# A nanobody against a bacterial toxin, mutation by mutation

A tryptophan on a helix of the target, a bacterial toxin, marked the site covered by this nanobody (VHH). The site also held a leucine, several tyrosines and a scattering of charged side chains.

Target sequence: MDFVEARALWLDEKRLVVPLETTSEERYIMIAQLRGKCWSAVYTYRNDRLRIISVRRSRDKERHRYEDDKR

Starting nanobody: EVQLVESGGGLVKPGGSLRLSCAASGFPLSTGILFWFRQAPGKEREFVSAIFSDGETYYADSVKGRFTISRDNAKNSLYLQMNSLRAEDTAVYYCVTDVRIDGRDGRYWGQGTLVTVSS

Structure prediction before any mutation:
Amino acid sequence: MDFVEARALWLDEKRLVVPLETTSEERYIMIAQLRGKCWSAVYTYRNDRLRIISVRRSRDKERHRYEDDKR
Amino acid sequence: EVQLVESGGGLVKPGGSLRLSCAASGFPLSTGILFWFRQAPGKEREFVSAIFSDGETYYADSVKGRFTISRDNAKNSLYLQMNSLRAEDTAVYYCVTDVRIDGRDGRYWGQGTLVTVSS
Repeated sequence: MDFVEARALWLDEKRLVVPLETTSEERYIMIAQLRGKCWSAVYTYRNDRLRIISVRRSRDKERHRYEDDKR
Repeated sequence: EVQLVESGGGLVKPGGSLRLSCAASGFPLSTGILFWFRQAPGKEREFVSAIFSDGETYYADSVKGRFTISRDNAKNSLYLQMNSLRAEDTAVYYCVTDVRIDGRDGRYWGQGTLVTVSS
């Protein structure tokens, strides 16, 4: 998945965001669905702009956490 | 404090037009990712449109060509111009932002404004 396509993950109303522990730059992992598949994206903000670092298919634990979230 | 206040909802005939506004406070609107979502009675909330901080826009297929998202950074406001309205567009429309506040990313929702498209 390229990063232009990856912005579509933010359109998921049910997306789940978990902050990652870092020492210098706050990063987040977002778990979201796109076209019936669950994806995990690592991202940060630089100069107040969204920067996607990586995107991959969600692992089973991540998908289950997304599916169990009732927010 | 982040606040989003929608306005401009109402009753409109099919084929008509309506412009929704969302006044944002507590953050510069230019720093957020901004969305419109909607929820029709008895249905799940669904994505309508988004505008990213660099100005790139996205639309649900059901509204492409009829709806236009825009923002005015000087007025700290988000807009949705809705043309060629259909009964299926009847819903509560929500202004939503993903924004970093105090070093934390969060999603914030307005209370919604009702749009009814009916003869």

All structures and binding outcomes here came from computation, and none was measured. Residues are numbered sequentially along each chain, without an antibody numbering scheme. Each design was compared with the current lead, initially the starting nanobody.

## F52E

The F52E design was built from the starting nanobody and was predicted to be the weaker binder. In CDR2, Phe52 had rested against the toxin's Arg7 and Leu50, whereas the glutamate version could not be placed reliably. A charge complementary to Arg7 was apparently no substitute for the ring's nonpolar surface.

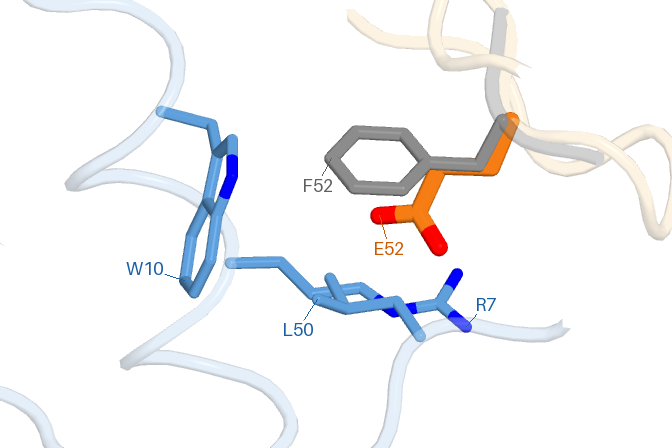
F52E laid onto the earlier pose, with the old side chain in gray, the new one in orange, and target Arg7, Trp10 and Leu50 in blue. In every panel, a dashed line is a polar contact in that particular model; the text follows the consensus of the predictions, so the two can differ.

## R104L

Given R104L, the design was expected to fall short of the current lead. Arg104 in CDR3 had only grazed the toxin's Pro19 and Tyr28, yet leucine left the binding arrangement uncertain. Such faint contacts did not explain the loss.

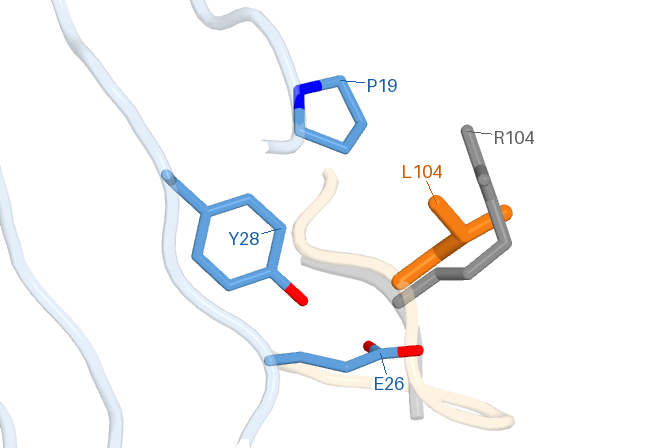
R104L beside target Pro19, Glu26 and Tyr28.

## T31Y

T31Y made the nanobody stick less tightly in the prediction. Thr31 in CDR1 had leaned on the toxin's Asp48, and no dependable complex emerged with tyrosine. The large ring may have been hard to accommodate beside that loop, and Thr31 stayed.

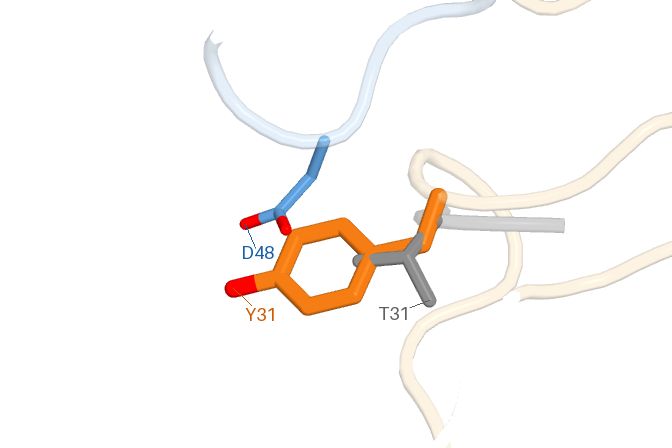
T31Y beside target Asp48.

## Y58R

Introducing Y58R raised the predicted affinity, and this design became the current lead. Tyr58 in CDR2 had lain against the toxin's Arg7 and Leu11. Arginine kept the Leu11 contact and formed a hydrogen bond to the backbone of target Val4.

Arginine combines a nonpolar stem with a hydrogen-bonding tip, which plausibly suited this helix. The gain came even though the nanobody's Thr31 eased off target Asp48, and its Phe52 off target Leu50.

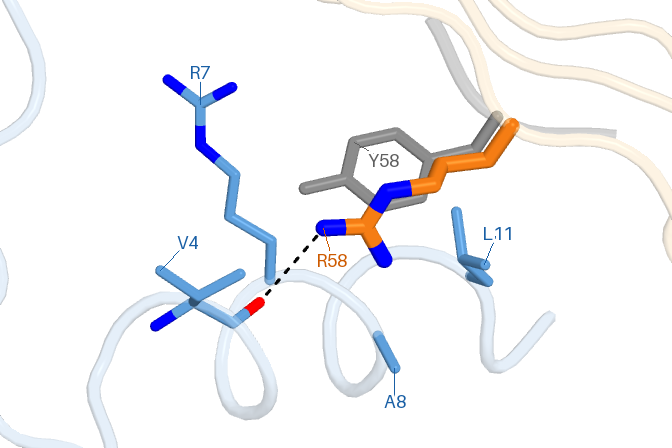
Y58R with target Val4, Arg7, Ala8 and Leu11.

## L29V and S53N

Built from the Y58R lead, the design with L29V and S53N was predicted to be a far stronger binder, and both mutations were carried forward. Position 29 in CDR1 made no lasting target contact before or after. In CDR2, Ser53 had made none either, but Asn53 hydrogen-bonded to the backbone of the toxin's Asp48 and rested against Arg49.

Nearby, the nanobody's Phe52 gained contact with target Trp10 and Leu50, while its Phe35 lost target Leu11. Asparagine's longer reach offered the most visible explanation, but neither mutation was tested alone, so an indirect effect of Val29 remained possible.

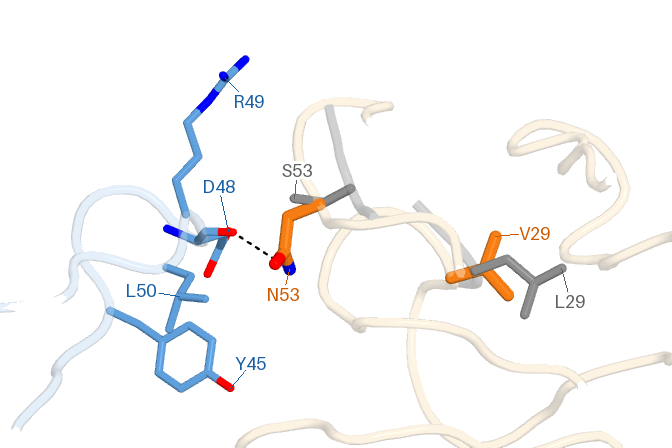
S53N and L29V, with target Tyr45, Asp48, Arg49 and Leu50.

## R107L

With R107L, the design was expected to fall far short of the current lead. Arg107 in CDR3 had hydrogen-bonded to the backbone of the toxin's Trp10 and Asp12 and lain against Arg15, despite their like charges. The leucine design found no convincing fit, probably because a hydrocarbon side chain cannot supply those bonds.

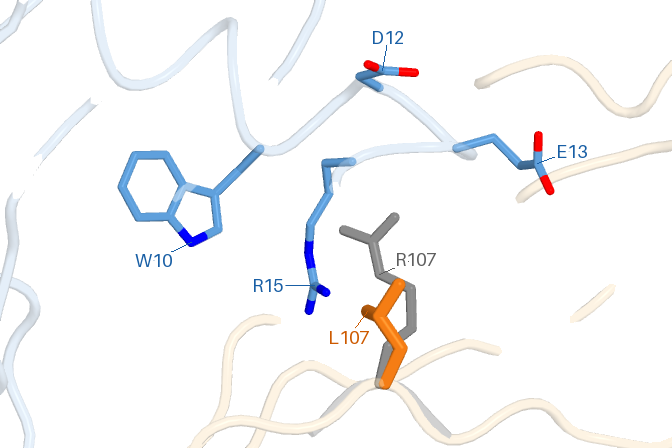
R107L laid onto the earlier pose, with target Trp10, Asp12, Glu13 and Arg15.

## D98L

Put simply, D98L made the modelled binding much looser. Asp98 in CDR3 had formed a salt bridge with the toxin's Arg15, and with leucine the nanobody could not be positioned with confidence. Besides pairing with that arginine, the acid may have made the nanobody's own Arg107 easier to tolerate so close to it.

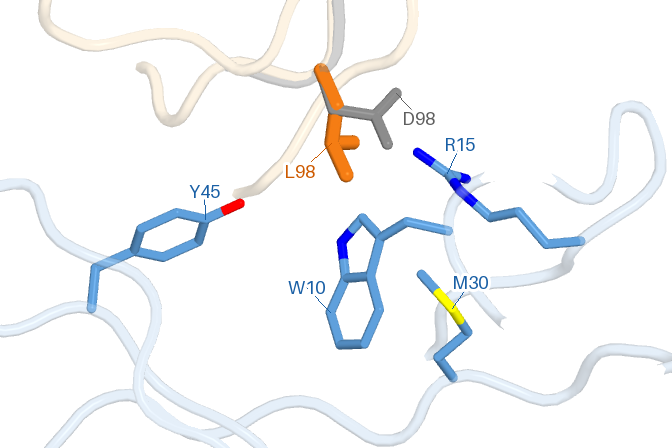
D98L laid onto the earlier pose, with target Trp10, Arg15, Met30 and Tyr45.

## F52W

Introducing F52W sharply lowered the predicted affinity. In the current lead, Phe52 nestled against the toxin's Arg7, Trp10 and Leu50. Tryptophan kept Arg7 but traded the other two for Leu11. Taken with F52E, this suggested that the spot needed a nonpolar ring of about phenylalanine's size.

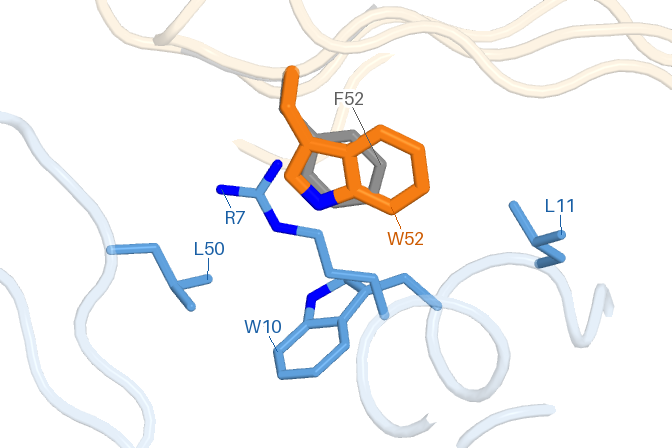
F52W among target Arg7, Trp10, Leu11 and Leu50.

## R100F and G106D

The design combining R100F and G106D, both in CDR3, was computed to be a weaker binder than the current lead. Arg100 had rested on the toxin's Tyr45, and phenylalanine reached Tyr28 as well. Position 106 only brushed target Arg15, as either glycine or aspartate. These contacts did not account for the decline, and the pair alone could not show which mutation was responsible.

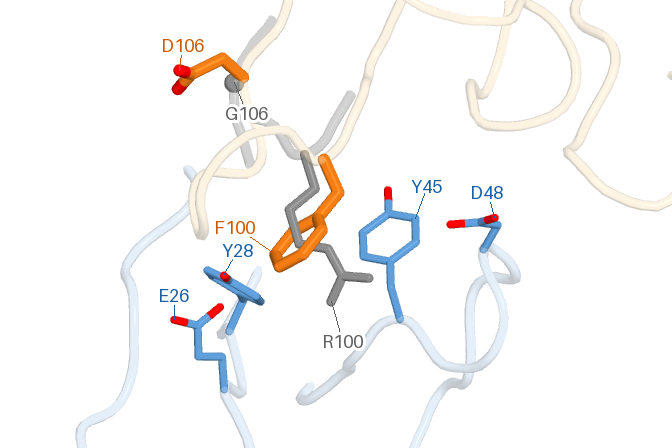
R100F and G106D, with target Glu26, Tyr28, Tyr45 and Asp48.

## R58Y

Given R58Y, which restored the starting residue, the design was expected to trail the current lead by a wide margin. Tyrosine again lay against the toxin's Arg7 and Leu11, and the bond to the Val4 backbone disappeared. The nanobody's Phe35 regained target Leu11, and its Asp105 regained a backbone hydrogen bond with target Tyr28. Neither compensated, which supported a role for the Val4 bond.

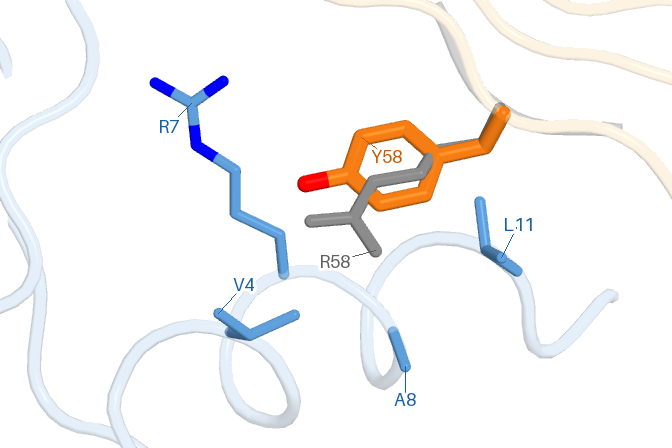
R58Y with target Val4, Arg7, Ala8 and Leu11.

## R100V

R100V made the nanobody stick more tightly in the prediction, and this design took over as the current lead. Arg100 had bridged to the toxin's Asp48 in the starting nanobody, but by now it only rested on Tyr45, a contact that valine preserved.

The nanobody's Ile33 also came to lie against target Tyr45, and its Asn53 against target Asp48. A compact nonpolar side chain may have let these neighbors settle closer than a long, flexible one allowed.

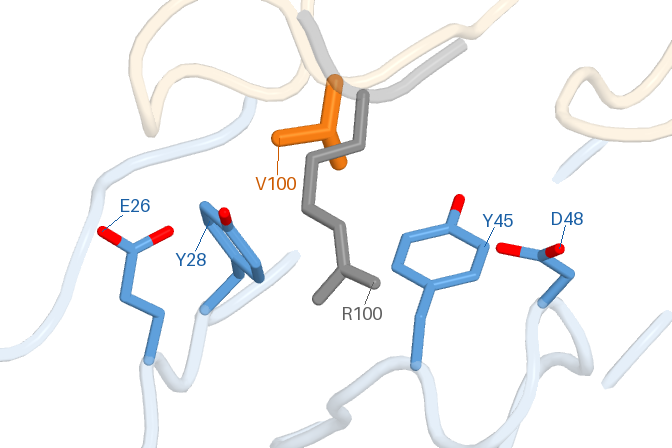
R100V with target Glu26, Tyr28, Tyr45 and Asp48.

## D105M

Introducing D105M greatly reduced the computed affinity. Asp105 in CDR3 had sat among the toxin's Tyr28, Tyr43 and Tyr45, hydrogen-bonding to the latter two. Methionine gave no trustworthy complex. Tyrosine hydroxyls are good donors to a carboxylate, so this aromatic patch seemed to call for a polar partner at this position.

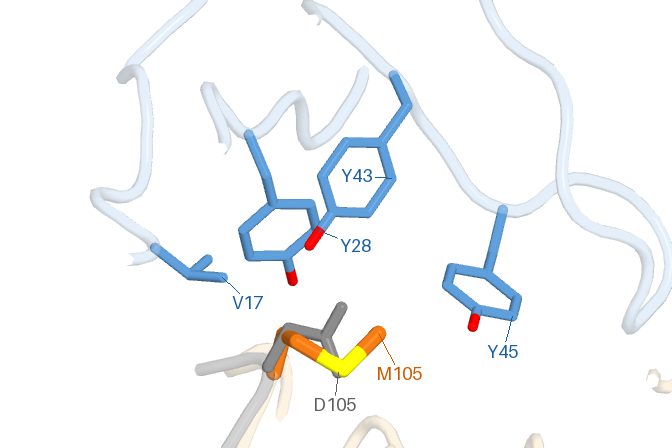
D105M among target Val17, Tyr28, Tyr43 and Tyr45.

## T31H

The T31H design was predicted to bind neither more strongly nor more weakly than the current lead. Thr31 had only skimmed the toxin's Asp48, and histidine made fuller contact with it. That contact apparently added little, so the mutation was not kept.

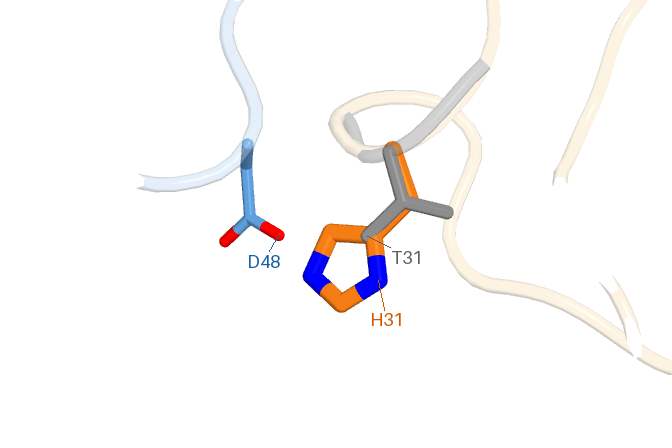
T31H beside target Asp48.

## I33W and D105I

With I33W and D105I, the design was expected to bind far less well than the current lead. Ile33 in CDR1 had touched the toxin's Trp10 and Tyr45, while Asp105 had engaged the tyrosine cluster. The double mutant had no reliable placement. Isoleucine, like methionine, could not replace the aspartate's hydrogen bonds, which may have been reason enough. The effect of Trp33 itself remained unknown.

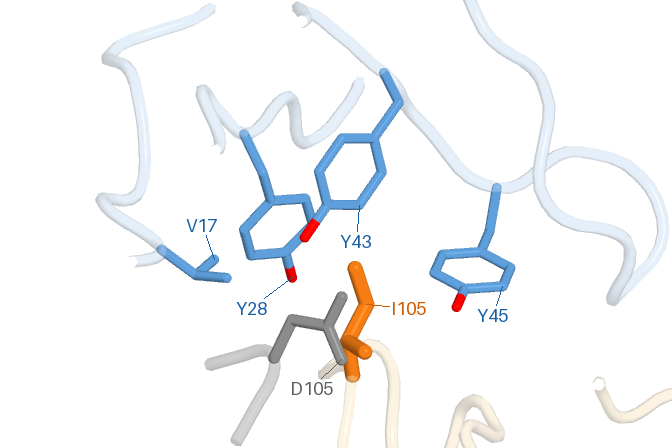
D105I among target Val17, Tyr28, Tyr43 and Tyr45.

## V100I and R104W

Together, V100I and R104W loosened the predicted binding. Ile100 kept valine's contact with the toxin's Tyr45 and added Tyr28. Trp104 leaned on target Pro19, whereas arginine had merely grazed Tyr28. However, the nanobody's Asp105 lost both its hydrogen bond and its packing with target Tyr45. Added bulk from either mutation may have disturbed the aspartate.

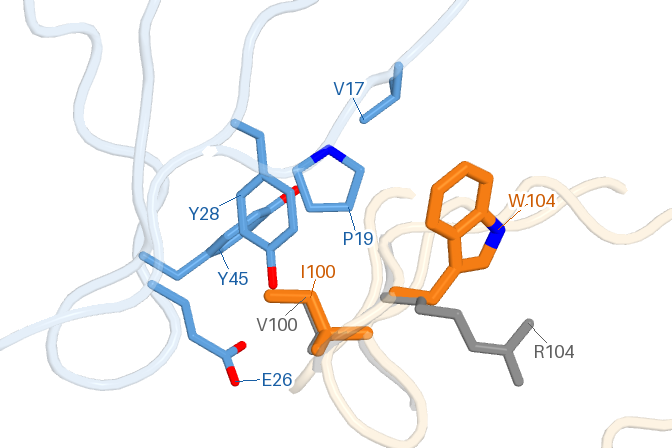
V100I and R104W, with target Val17, Pro19, Glu26, Tyr28 and Tyr45.

## G106D

Introducing G106D alone left the predicted affinity about the same, and glycine was retained. Both residues made only glancing contact with the toxin's Arg15, and the acid formed no salt bridge. This pointed to R100F as the likelier cause of the earlier pair's decline, although the lead had since changed.

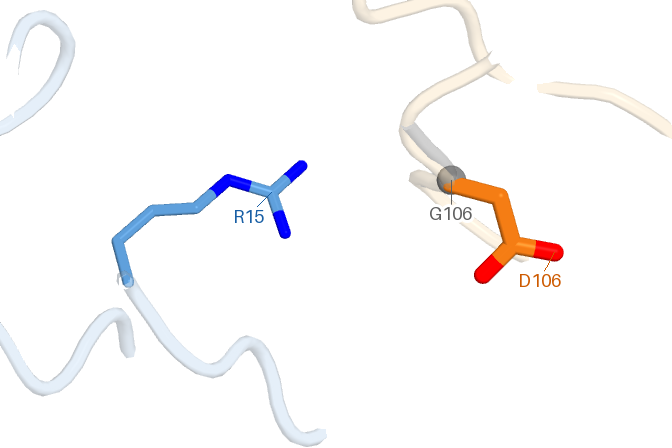
G106D beside target Arg15.

## D54E and R104E

The design carrying D54E and R104E was modelled as a weaker binder than the current lead. In CDR2, Glu54 preserved the aspartate's salt bridge to the toxin's Arg7 and added contact with Arg49. Glu104 only brushed target Pro19 and Tyr28, much as arginine had brushed Tyr28. The contacts gave no clear cause, though every design that replaced Arg104 had fared worse.

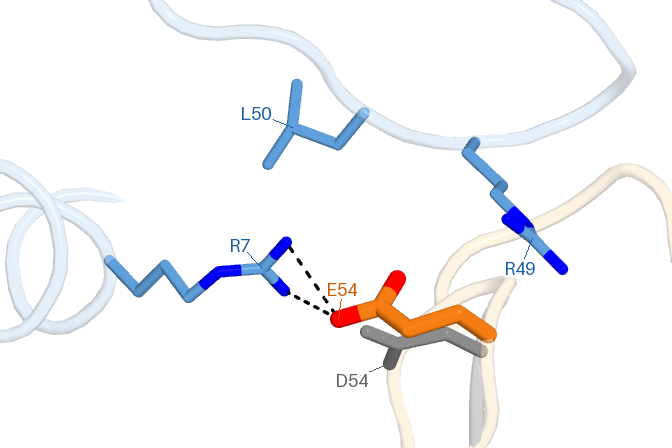
D54E with target Arg7, Arg49 and Leu50.

## R58Q

Given R58Q, the design was expected to fall short of the current lead. Glutamine still touched the toxin's Leu11 but lost the bond to the Val4 backbone, while the nanobody's Glu56 gained packing against target Arg7. Glutamine can donate hydrogen bonds, so its shorter reach was a plausible limitation.

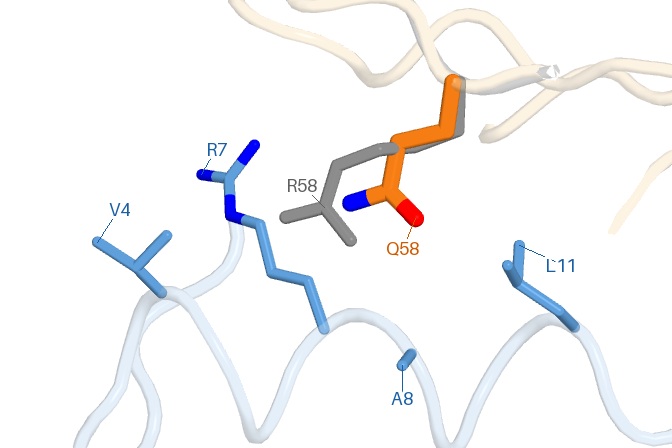
R58Q with target Val4, Arg7, Ala8 and Leu11.

## The final design: L29V, S53N, Y58R and R100V

The best design overall was the lead established by R100V, which also carried L29V, S53N and Y58R. It was predicted to bind far better than the starting nanobody, with moderate confidence in the modelled interface.

Final nanobody: EVQLVESGGGLVKPGGSLRLSCAASGFPVSTGILFWFRQAPGKEREFVSAIFNDGETRYADSVKGRFTISRDNAKNSLYLQMNSLRAEDTAVYYCVTDVVIDGRDGRYWGQGTLVTVSS

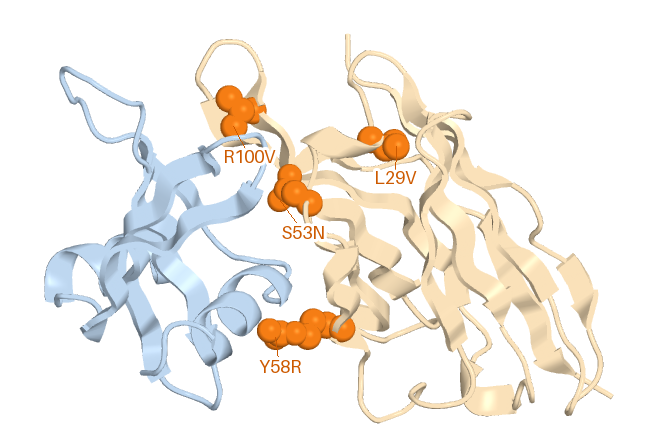
The whole final complex, with the target in pale blue, the nanobody in pale orange and the side chains that differ from the start as orange spheres.

## What this target wanted from a binder

Around the toxin's Trp10 and Leu11, the predictions favored a nonpolar surface, supplied by the nanobody's Ile33, Phe35, Phe47 and Phe52. They also favored side chains able to hydrogen-bond to the target's backbone: Arg58 to Val4, Arg107 to Trp10 and Asp12, and probably Asn53 to Asp48, though it arrived together with Val29.

The favored designs met the toxin's arginines with acids, pairing Asp98 with Arg15, and Asp54 and Glu56 with Arg7. At the tyrosine cluster, they combined a hydrogen-bonding Asp105 with a compact Val100. The framework's Phe37, Arg45 and Trp109 lay against target Glu13 but were never varied.

The predictions argued against nonpolar replacements for the nanobody's Asp98, Asp105 or Arg107, against an acid or a larger ring at position 52, and against tyrosine at position 31. Giving up Arg58 or Arg104 was also disfavored, the latter for unclear reasons. Extra contact from a larger side chain did not reliably improve predicted binding, particularly where an existing hydrogen bond was lost.